Designing a minibinder against magnesium-dependent phosphatase 1

A tryptophan set in a loop is the most distinctive residue of this site on magnesium-dependent phosphatase 1. Its broad aromatic ring lies in a polar neighborhood, built mostly of loops, that includes several acidic side chains, a threonine, a histidine and two arginines.

Target sequence: MARLPKLVVFDLDYTLWPFWVDTHVDPPFHKRSDGTVRDRRGQAVRLYPEVPKVLERLQGLGVPVAAASRTGEVEGANQLLELFDLVRYFVHREIYPGSKVTHFERLQQKTGVPFSQMIFFDDEKRNIVDVSKLGVTSIHVQNGMSLQTLTQGLETFAKAQAGL

Starting binder, a helical protein of 86 residues: SRVREAVRRLKEYDPDASEEELEEVFEDADDEDLEEIFEALEEVADLGDSGPLARAIKRMLSRRARRLSPNAERELHNLYEALLEQ

The two are predicted to dock like this:
Amino acid sequence: MARLPKLVVFDLDYTLWPFWVDTHVDPPFHKRSDGTVRDRRGQAVRLYPEVPKVLERLQGLGVPVAAASRTGEVEGANQLLELFDLVRYFVHREIYPGSKVTHFERLQQKTGVPFSQMIFFDDEKRNIVDVSKLGVTSIHVQNGMSLQTLTQGLETFAKAQAGL
Amino acid sequence: SRVREAVRRLKEYDPDASEEELEEVFEDADDEDLEEIFEALEEVADLGDSGPLARAIKRMLSRRARRLSPNAERELHNLYEALLEQ
Repeated sequence: MARLPKLVVFDLDYTLWPFWVDTHVDPPFHKRSDGTVRDRRGQAVRLYPEVPKVLERLQGLGVPVAAASRTGEVEGANQLLELFDLVRYFVHREIYPGSKVTHFERLQQKTGVPFSQMIFFDDEKRNIVDVSKLGVTSIHVQNGMSLQTLTQGLETFAKAQAGL
Repeated sequence: SRVREAVRRLKEYDPDASEEELEEVFEDADDEDLEEIFEALEEVADLGDSGPLARAIKRMLSRRARRLSPNAERELHNLYEALLEQ
């Protein structure tokens, strides 16, 4: 029987949506009557297509979810999570600059989940390197989150647990 | 070349330099030029006010993302983050 992580942690930029919120777009954002989310200049912004399905799958499994982002565009990132109707999936959102080691130390403190029981998805290799050193199963995401990436990541986590 | 001259001027960076002048450094750079530019800019950023440089990088990423190689765009964003953390 494969064991599930006790916390799933997602990066935001290029993991849930295909852009950097601090540079590629111009907050604040708003949702138009057609349901599209747009920045101040009218540029449409979107999640990777399967992100809602990924989050629904984790909710159905009873696995808590958190965000860890090093963006300095804290208000804009949180606004996007609200406008995309994603806030309800996250037990914690750690969004502020700096090494993600800090983000993970705070998540452990807030949740009580040991690092070995966490899984992390991020597009940036430097974050994968730093967070893996804590003992977190860390998955490098190349094309944003999908159900396939989630499934492969959970298999990696289960294999790492079996080697205990 | 224009890149080498721009790099030399960046080593003499003036905090009052306009964002447009700073953007010209990156305009025609290839990946090898960008490595040289990033090395020079790391030294300059350590020596002075990095605000104008950070704003120029942000404007370039906002306006010209489609024209930059994926490597160059990521390196510029990494530099932007580093400048903000100072």

All structures here, and all effects on binding, come from computed predictions rather than measurements. Each mutant is made from the best binder so far, called the reference, and is ranked against it. Mutations are always in the binder.

Mutant 1. H77W+E85Q changes two residues of binder helix 5. His77 rests against the target's Trp20, Asp22 and Thr23 and hydrogen-bonds to Asp22, while Glu85 forms a salt bridge with target Arg70 and a hydrogen bond to the backbone of target Gly98. The mutant ranks far lower than the starting design, and its position on the target cannot be predicted reliably. Tryptophan may be too large for the histidine's place, but the lost charge at 85 could also matter.

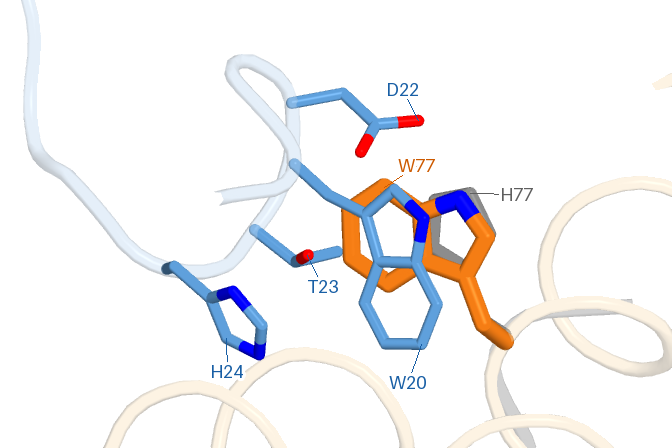
H77W overlaid on the reference pose, with the old side chain in gray, the new one in orange, and target Trp20, Asp22, Thr23 and His24 in blue. The close-ups each come from a single predicted structure, whose polar contacts are dashed; the text counts only contacts that most of the models share.

Mutant 2. L61Q+H77Y puts tyrosine in place of the same histidine and glutamine in place of Leu61, a helix 4 residue that leans on target Thr23. This pair ranks far lower. No dependable binding mode emerges. A larger ring at 77 may crowd the target loop, or a polar group at 61 may spoil a nonpolar contact; the two effects cannot be separated.

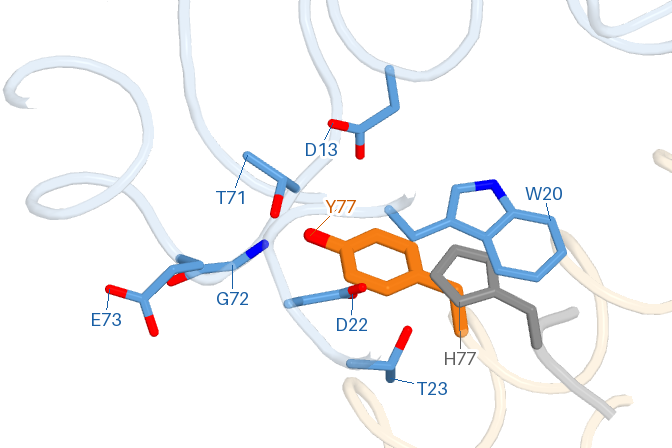
H77Y overlaid on the reference pose, among target residues including Trp20, Asp22 and Thr23.

Mutant 3. E75Q+E81R removes two acids from helix 5. Glu75 has no regular partner on the target, whereas Glu81 pairs with target Arg126 but also lies near the negative charge of target Asp22. The mutant ranks higher and becomes the reference. Arg81 forms salt bridges with the target's Asp13 and Asp22 and lies against its Thr71. Relief of the repulsion from Asp22 is the likely benefit, although E75Q may contribute.

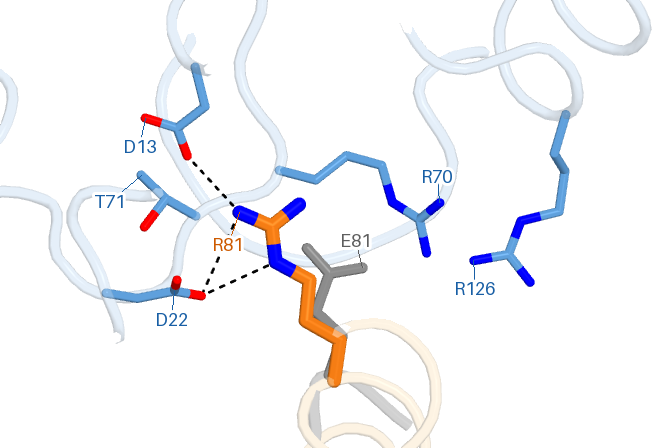
E81R with target Asp13, Asp22, Arg70, Thr71 and Arg126.

Mutant 4. E21D+R81Y shortens Glu21, a helix 2 residue with no lasting target contact, and substitutes tyrosine for the arginine that reaches target Asp13, Asp22 and Thr71. The result ranks far lower, with no trustworthy placement of the binder. A rigid aromatic ring plausibly fits poorly among these charged groups, though this mutant alone cannot assign the blame.

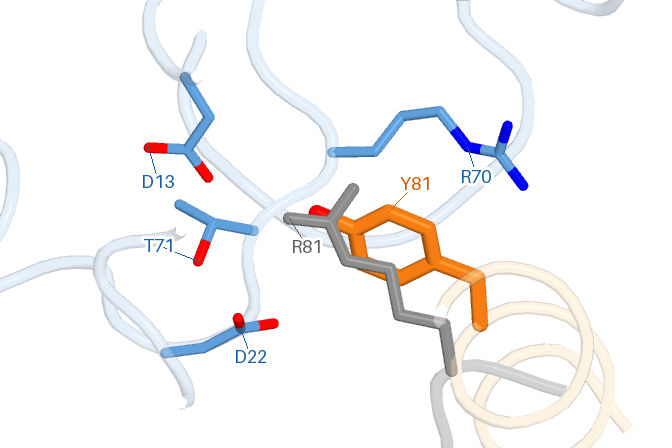
R81Y with target Asp13, Asp22, Arg70 and Thr71.

Mutant 5. E21D+R81Q makes the same helix 2 change and trades Arg81, with its salt bridges to the target aspartates, for glutamine. It ranks higher, and both mutations are carried forward. Gln81 hydrogen-bonds to target Arg126, and binder Asn78 gains a hydrogen bond to target Glu124 and packing against Arg126. Binder His77 regains packing on target Asp22 while leaving Thr23. Since mutants 4 and 5 share E21D, position 81 accounts for the gap between them. A flexible, neutral amide probably suits a spot flanked by charges of both signs.

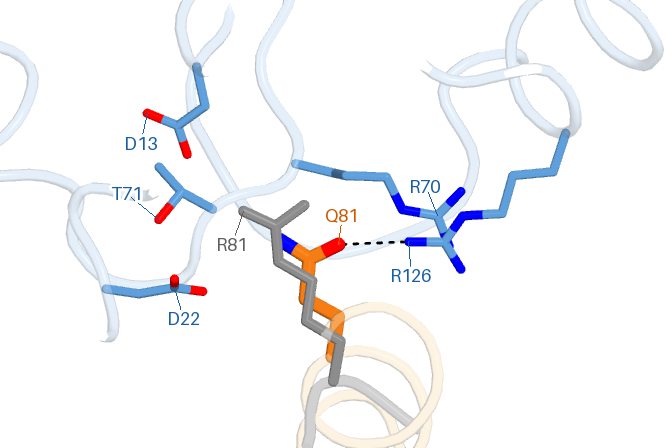
R81Q with target Asp13, Asp22, Arg70, Thr71 and Arg126.

Mutant 6. N78A trims the helix 5 asparagine that hydrogen-bonds to target Glu124 and Arg126. Alanine ranks lower, keeping only a glancing contact with Arg126. An amide can both donate and accept hydrogen bonds, so it can serve an acid and a base together, and losing that link likely explains the drop.

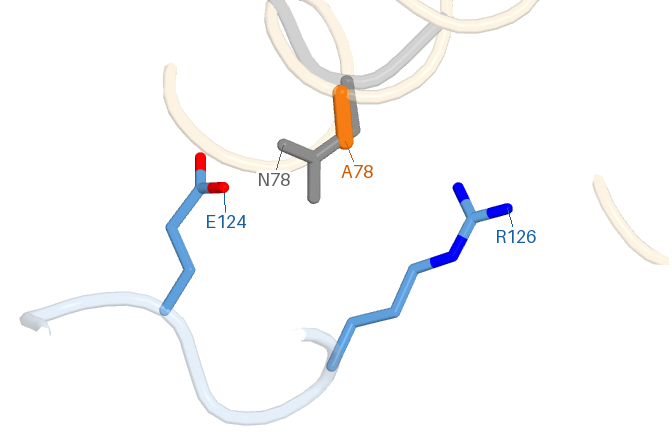
N78A with target Glu124 and Arg126.

Mutant 7. R64L replaces a helix 4 arginine that lies against target His24. The mutant ranks far lower, and the prediction settles on no clear complex. Leucine may lack the reach or polarity needed here, but there are no new contacts to confirm this.

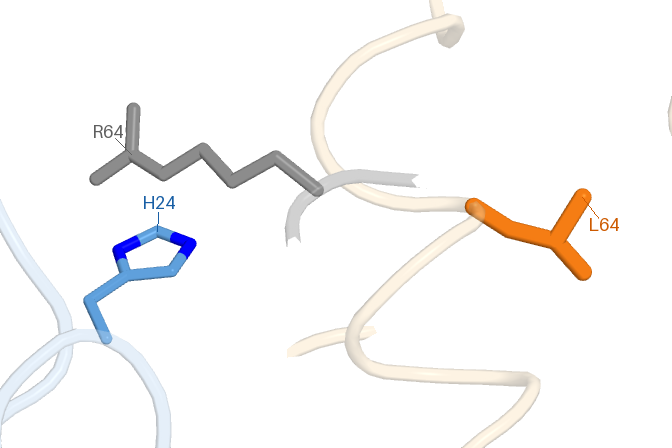
R64L overlaid on the reference pose, beside target His24.

Mutant 8. S62V places a branched, nonpolar side chain on helix 4, where serine only grazes target Thr23. This mutant ranks higher and is the new reference. Valine itself just brushes target Asp22 and Thr23, but the whole binder shifts. Binder Asp14 now forms a salt bridge with target Arg126, binder Lys58 forms one with target Glu73, and binder Arg66 takes over from Arg64 against target His24. In exchange, binder Asn78 loses its hydrogen bond to target Arg126, and binder Tyr80 leaves target Thr23. The gain seems to come from the new seating more than from valine's own contacts.

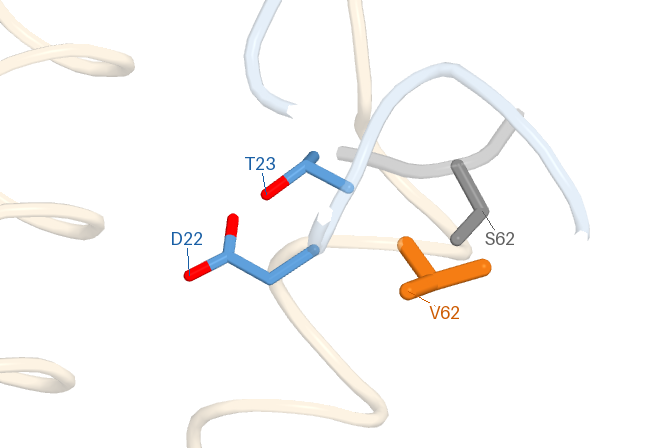
S62V with target Asp22 and Thr23.

Mutant 9. D16G removes the side chain of a binder loop aspartate that makes only faint contact with target Arg126. It ranks far lower. Gly16 has no steady partner, the salt bridges from binder Asp14 and Lys58 disappear, and binder Leu84 comes away from target Pro97. Hydrogen bonds gained from binder Asn78 and Gln81 to target Arg126 do not compensate. Glycine allows a backbone unusual freedom, so it may loosen the loop that presents Asp14.

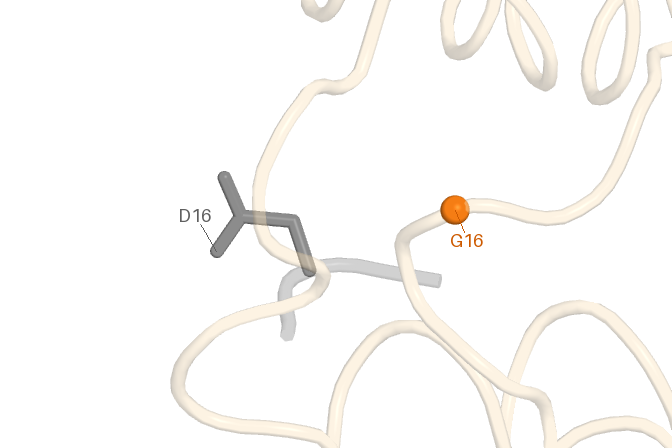
D16G, with the reference binder overlaid on the mutant's pose and no target residue near enough to draw.

Mutant 10. R74F alters a helix 5 arginine that lies on target Trp20 and forms salt bridges with target Asp123 and Glu124. With phenylalanine, the design ranks far lower. The ring packs against the target's Tyr14 and Trp20 but cannot pair with the acids, and binder Lys58 also loses its salt bridge. Aromatic packing appears to be a poor substitute for the positive charge.

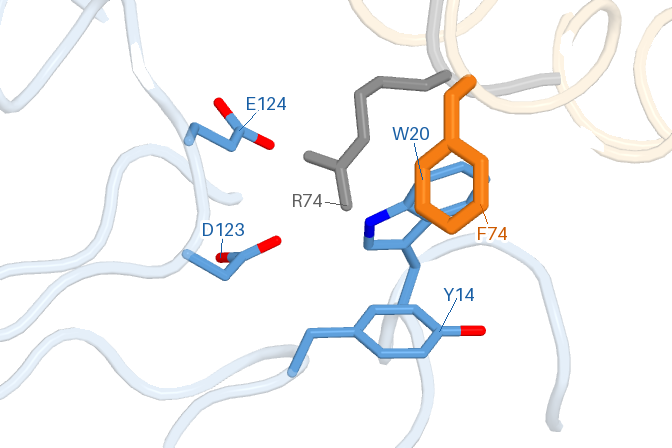
R74F with target Tyr14, Trp20, Asp123 and Glu124.

Mutant 11. D28E+K58R preserves both charges. Asp28 sits in a binder loop without a consistent target contact, and Lys58 pairs with target Glu73. The mutant ranks lower. Arg58 hydrogen-bonds to the backbone of target Asp22 instead of making the salt bridge. That exchange is the likelier cause, though D28E is not excluded. Side chains of equal charge need not choose the same partner.

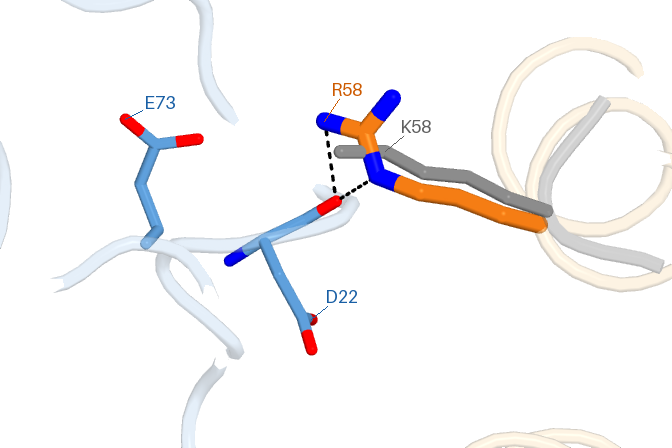
K58R with target Asp22 and Glu73.

Mutant 12. R74M puts a long, uncharged side chain in place of the arginine that spans target Trp20, Asp123 and Glu124. It ranks far lower than the reference. Methionine scarcely reaches Trp20, the binder shifts, and its Lys58 and Arg66 lose their partners. Together with R74F, this suggests that position 74 needs its charge as well as a surface to lay against the tryptophan.

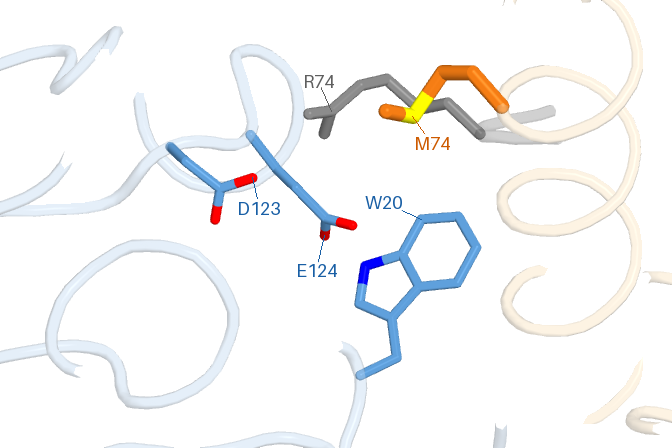
R74M with target Trp20, Asp123 and Glu124.

Mutant 13. H77Q changes only the histidine that contacts target Trp20 and hydrogen-bonds to target Asp22. The glutamine version ranks far lower and yields no reliable docked arrangement. Glutamine can form hydrogen bonds too, so histidine's compact, flat ring probably matters. This single mutation also makes position 77 a stronger suspect in mutants 1 and 2.

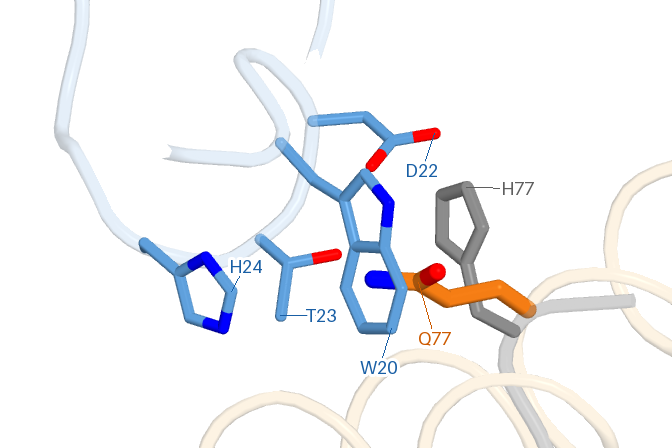
H77Q overlaid on the reference pose, with target Trp20, Asp22, Thr23 and His24.

Mutant 14. K58R+L61Y enlarges two helix 4 residues, the lysine paired with target Glu73 and the leucine resting on target Thr23. The combination ranks far lower, and the binder's placement is uncertain. K58R was compatible with a defined complex in mutant 11, which points toward the tyrosine without isolating it.

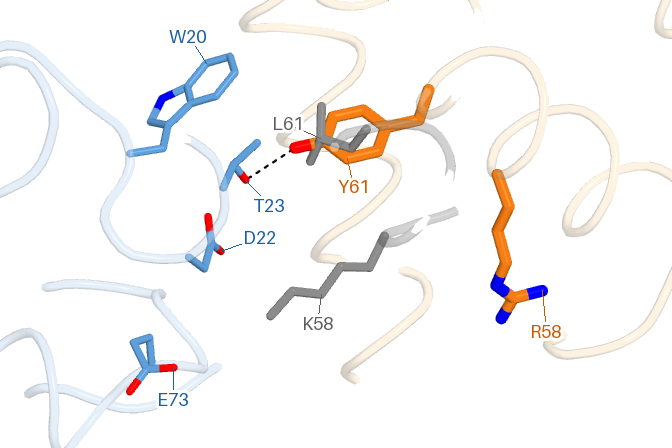
K58R+L61Y with target Trp20, Asp22, Thr23 and Glu73.

Mutant 15. L61W changes that leucine alone, again at the contact with target Thr23. Tryptophan ranks far lower, with no convincing complex predicted. Read alongside the glutamine and tyrosine mutants, this suggests that position 61 suits a nonpolar side chain of moderate size.

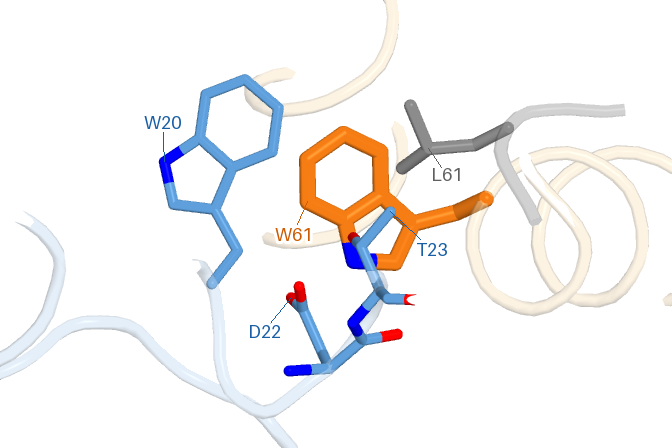
L61W overlaid on the reference pose, with target Trp20, Asp22 and Thr23.

Mutant 16. D49F+V62S replaces a binder loop aspartate that has no stable target contact, and restores serine where valine skims target Asp22 and Thr23. The mutant ranks far lower. Phe49 finds no partner, Ser62 lightly touches target Thr23, and the binder moves. Its Asp14, Lys58 and Arg66 lose the contacts gained in mutant 8, while older ones return, including binder Tyr80 against target Thr23. This reversal supports the idea that Val62 sets the seating, although D49F may add to the penalty.

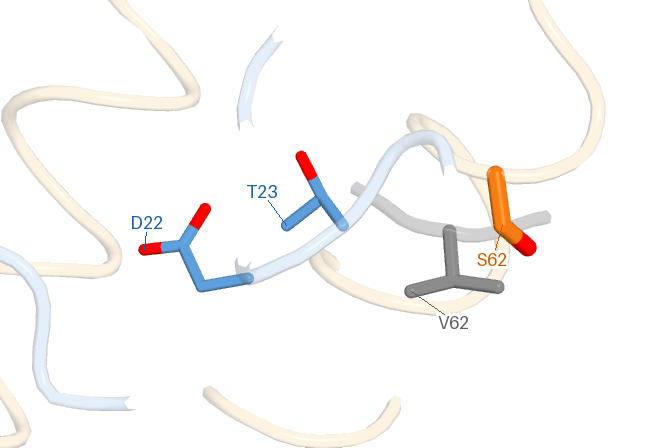
V62S with target Asp22 and Thr23.

Mutant 17. E73R reverses the charge of the binder's own Glu73, a helix 5 residue that lies against target Trp20 and hydrogen-bonds to target His24. The design ranks far lower. Arg73 hardly meets Trp20 and makes no bond to His24. Binder Asp14, Lys58 and Arg66 lose their partners, though binder Asn78 and Gln81 gain hydrogen bonds to target Arg126. Glutamate probably helps position the binder by accepting a hydrogen bond from the histidine, which an arginine side chain cannot do.

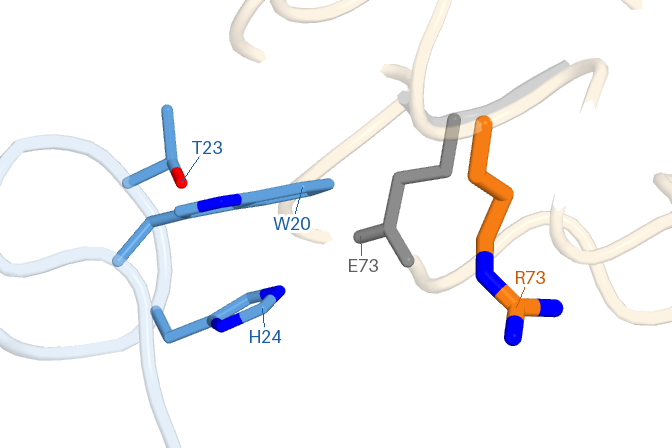
E73R with target Trp20, Thr23 and His24.

The best design overall is mutant 8. It carries E21D+S62V+E75Q+E81Q relative to the start, ranks far higher than the start, and has a confidently predicted interface.

Final sequence: SRVREAVRRLKEYDPDASEEDLEEVFEDADDEDLEEIFEALEEVADLGDSGPLARAIKRMLVRRARRLSPNAERQLHNLYQALLEQ

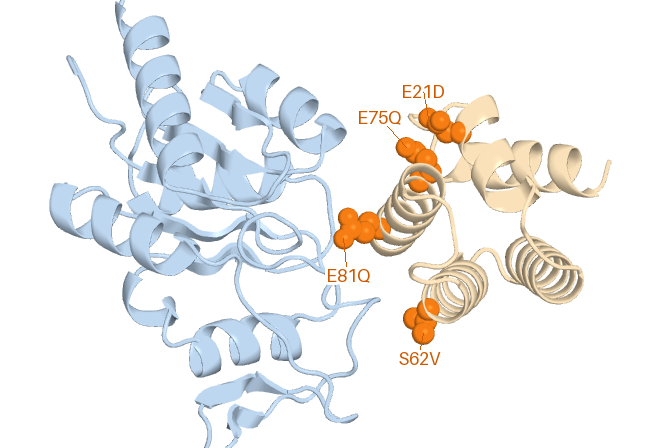
The whole final complex, with the target in pale blue, the binder in pale orange, and side chains that differ from the start as orange spheres.

The predictions favor a binder whose helix 5 meets target Trp20 with side chains that both pack and make a polar bond. Binder Glu73 bonds to target His24, binder Arg74 to target Asp123 and Glu124, and binder His77 to target Asp22, and all of them also lie against the tryptophan. An amide at binder position 78 suits target Glu124 and Arg126. At 81, neutral glutamine is the best of the residues tried, even though it holds no steady contact in the final model. Binder Tyr80, Leu84 and Glu85 complete this face against target Asp22, Pro97 and Gly98, respectively.

On helix 4, the predictions favor lysine at 58 for target Glu73, leucine at 61 for target Thr23, and valine at 62, which appears to seat the binder so that its loop residues Asp14 and Arg66 reach target Arg126 and His24. For predicted binding, the changes to avoid are large aromatic rings at 61, 77 and 81, glutamine at 77, alanine at 78, an uncharged residue at 74 and a reversed charge at 73. Glycine at 16 and leucine at 64 are also disfavored, so a position with little direct contact in the final complex should not be assumed free to change.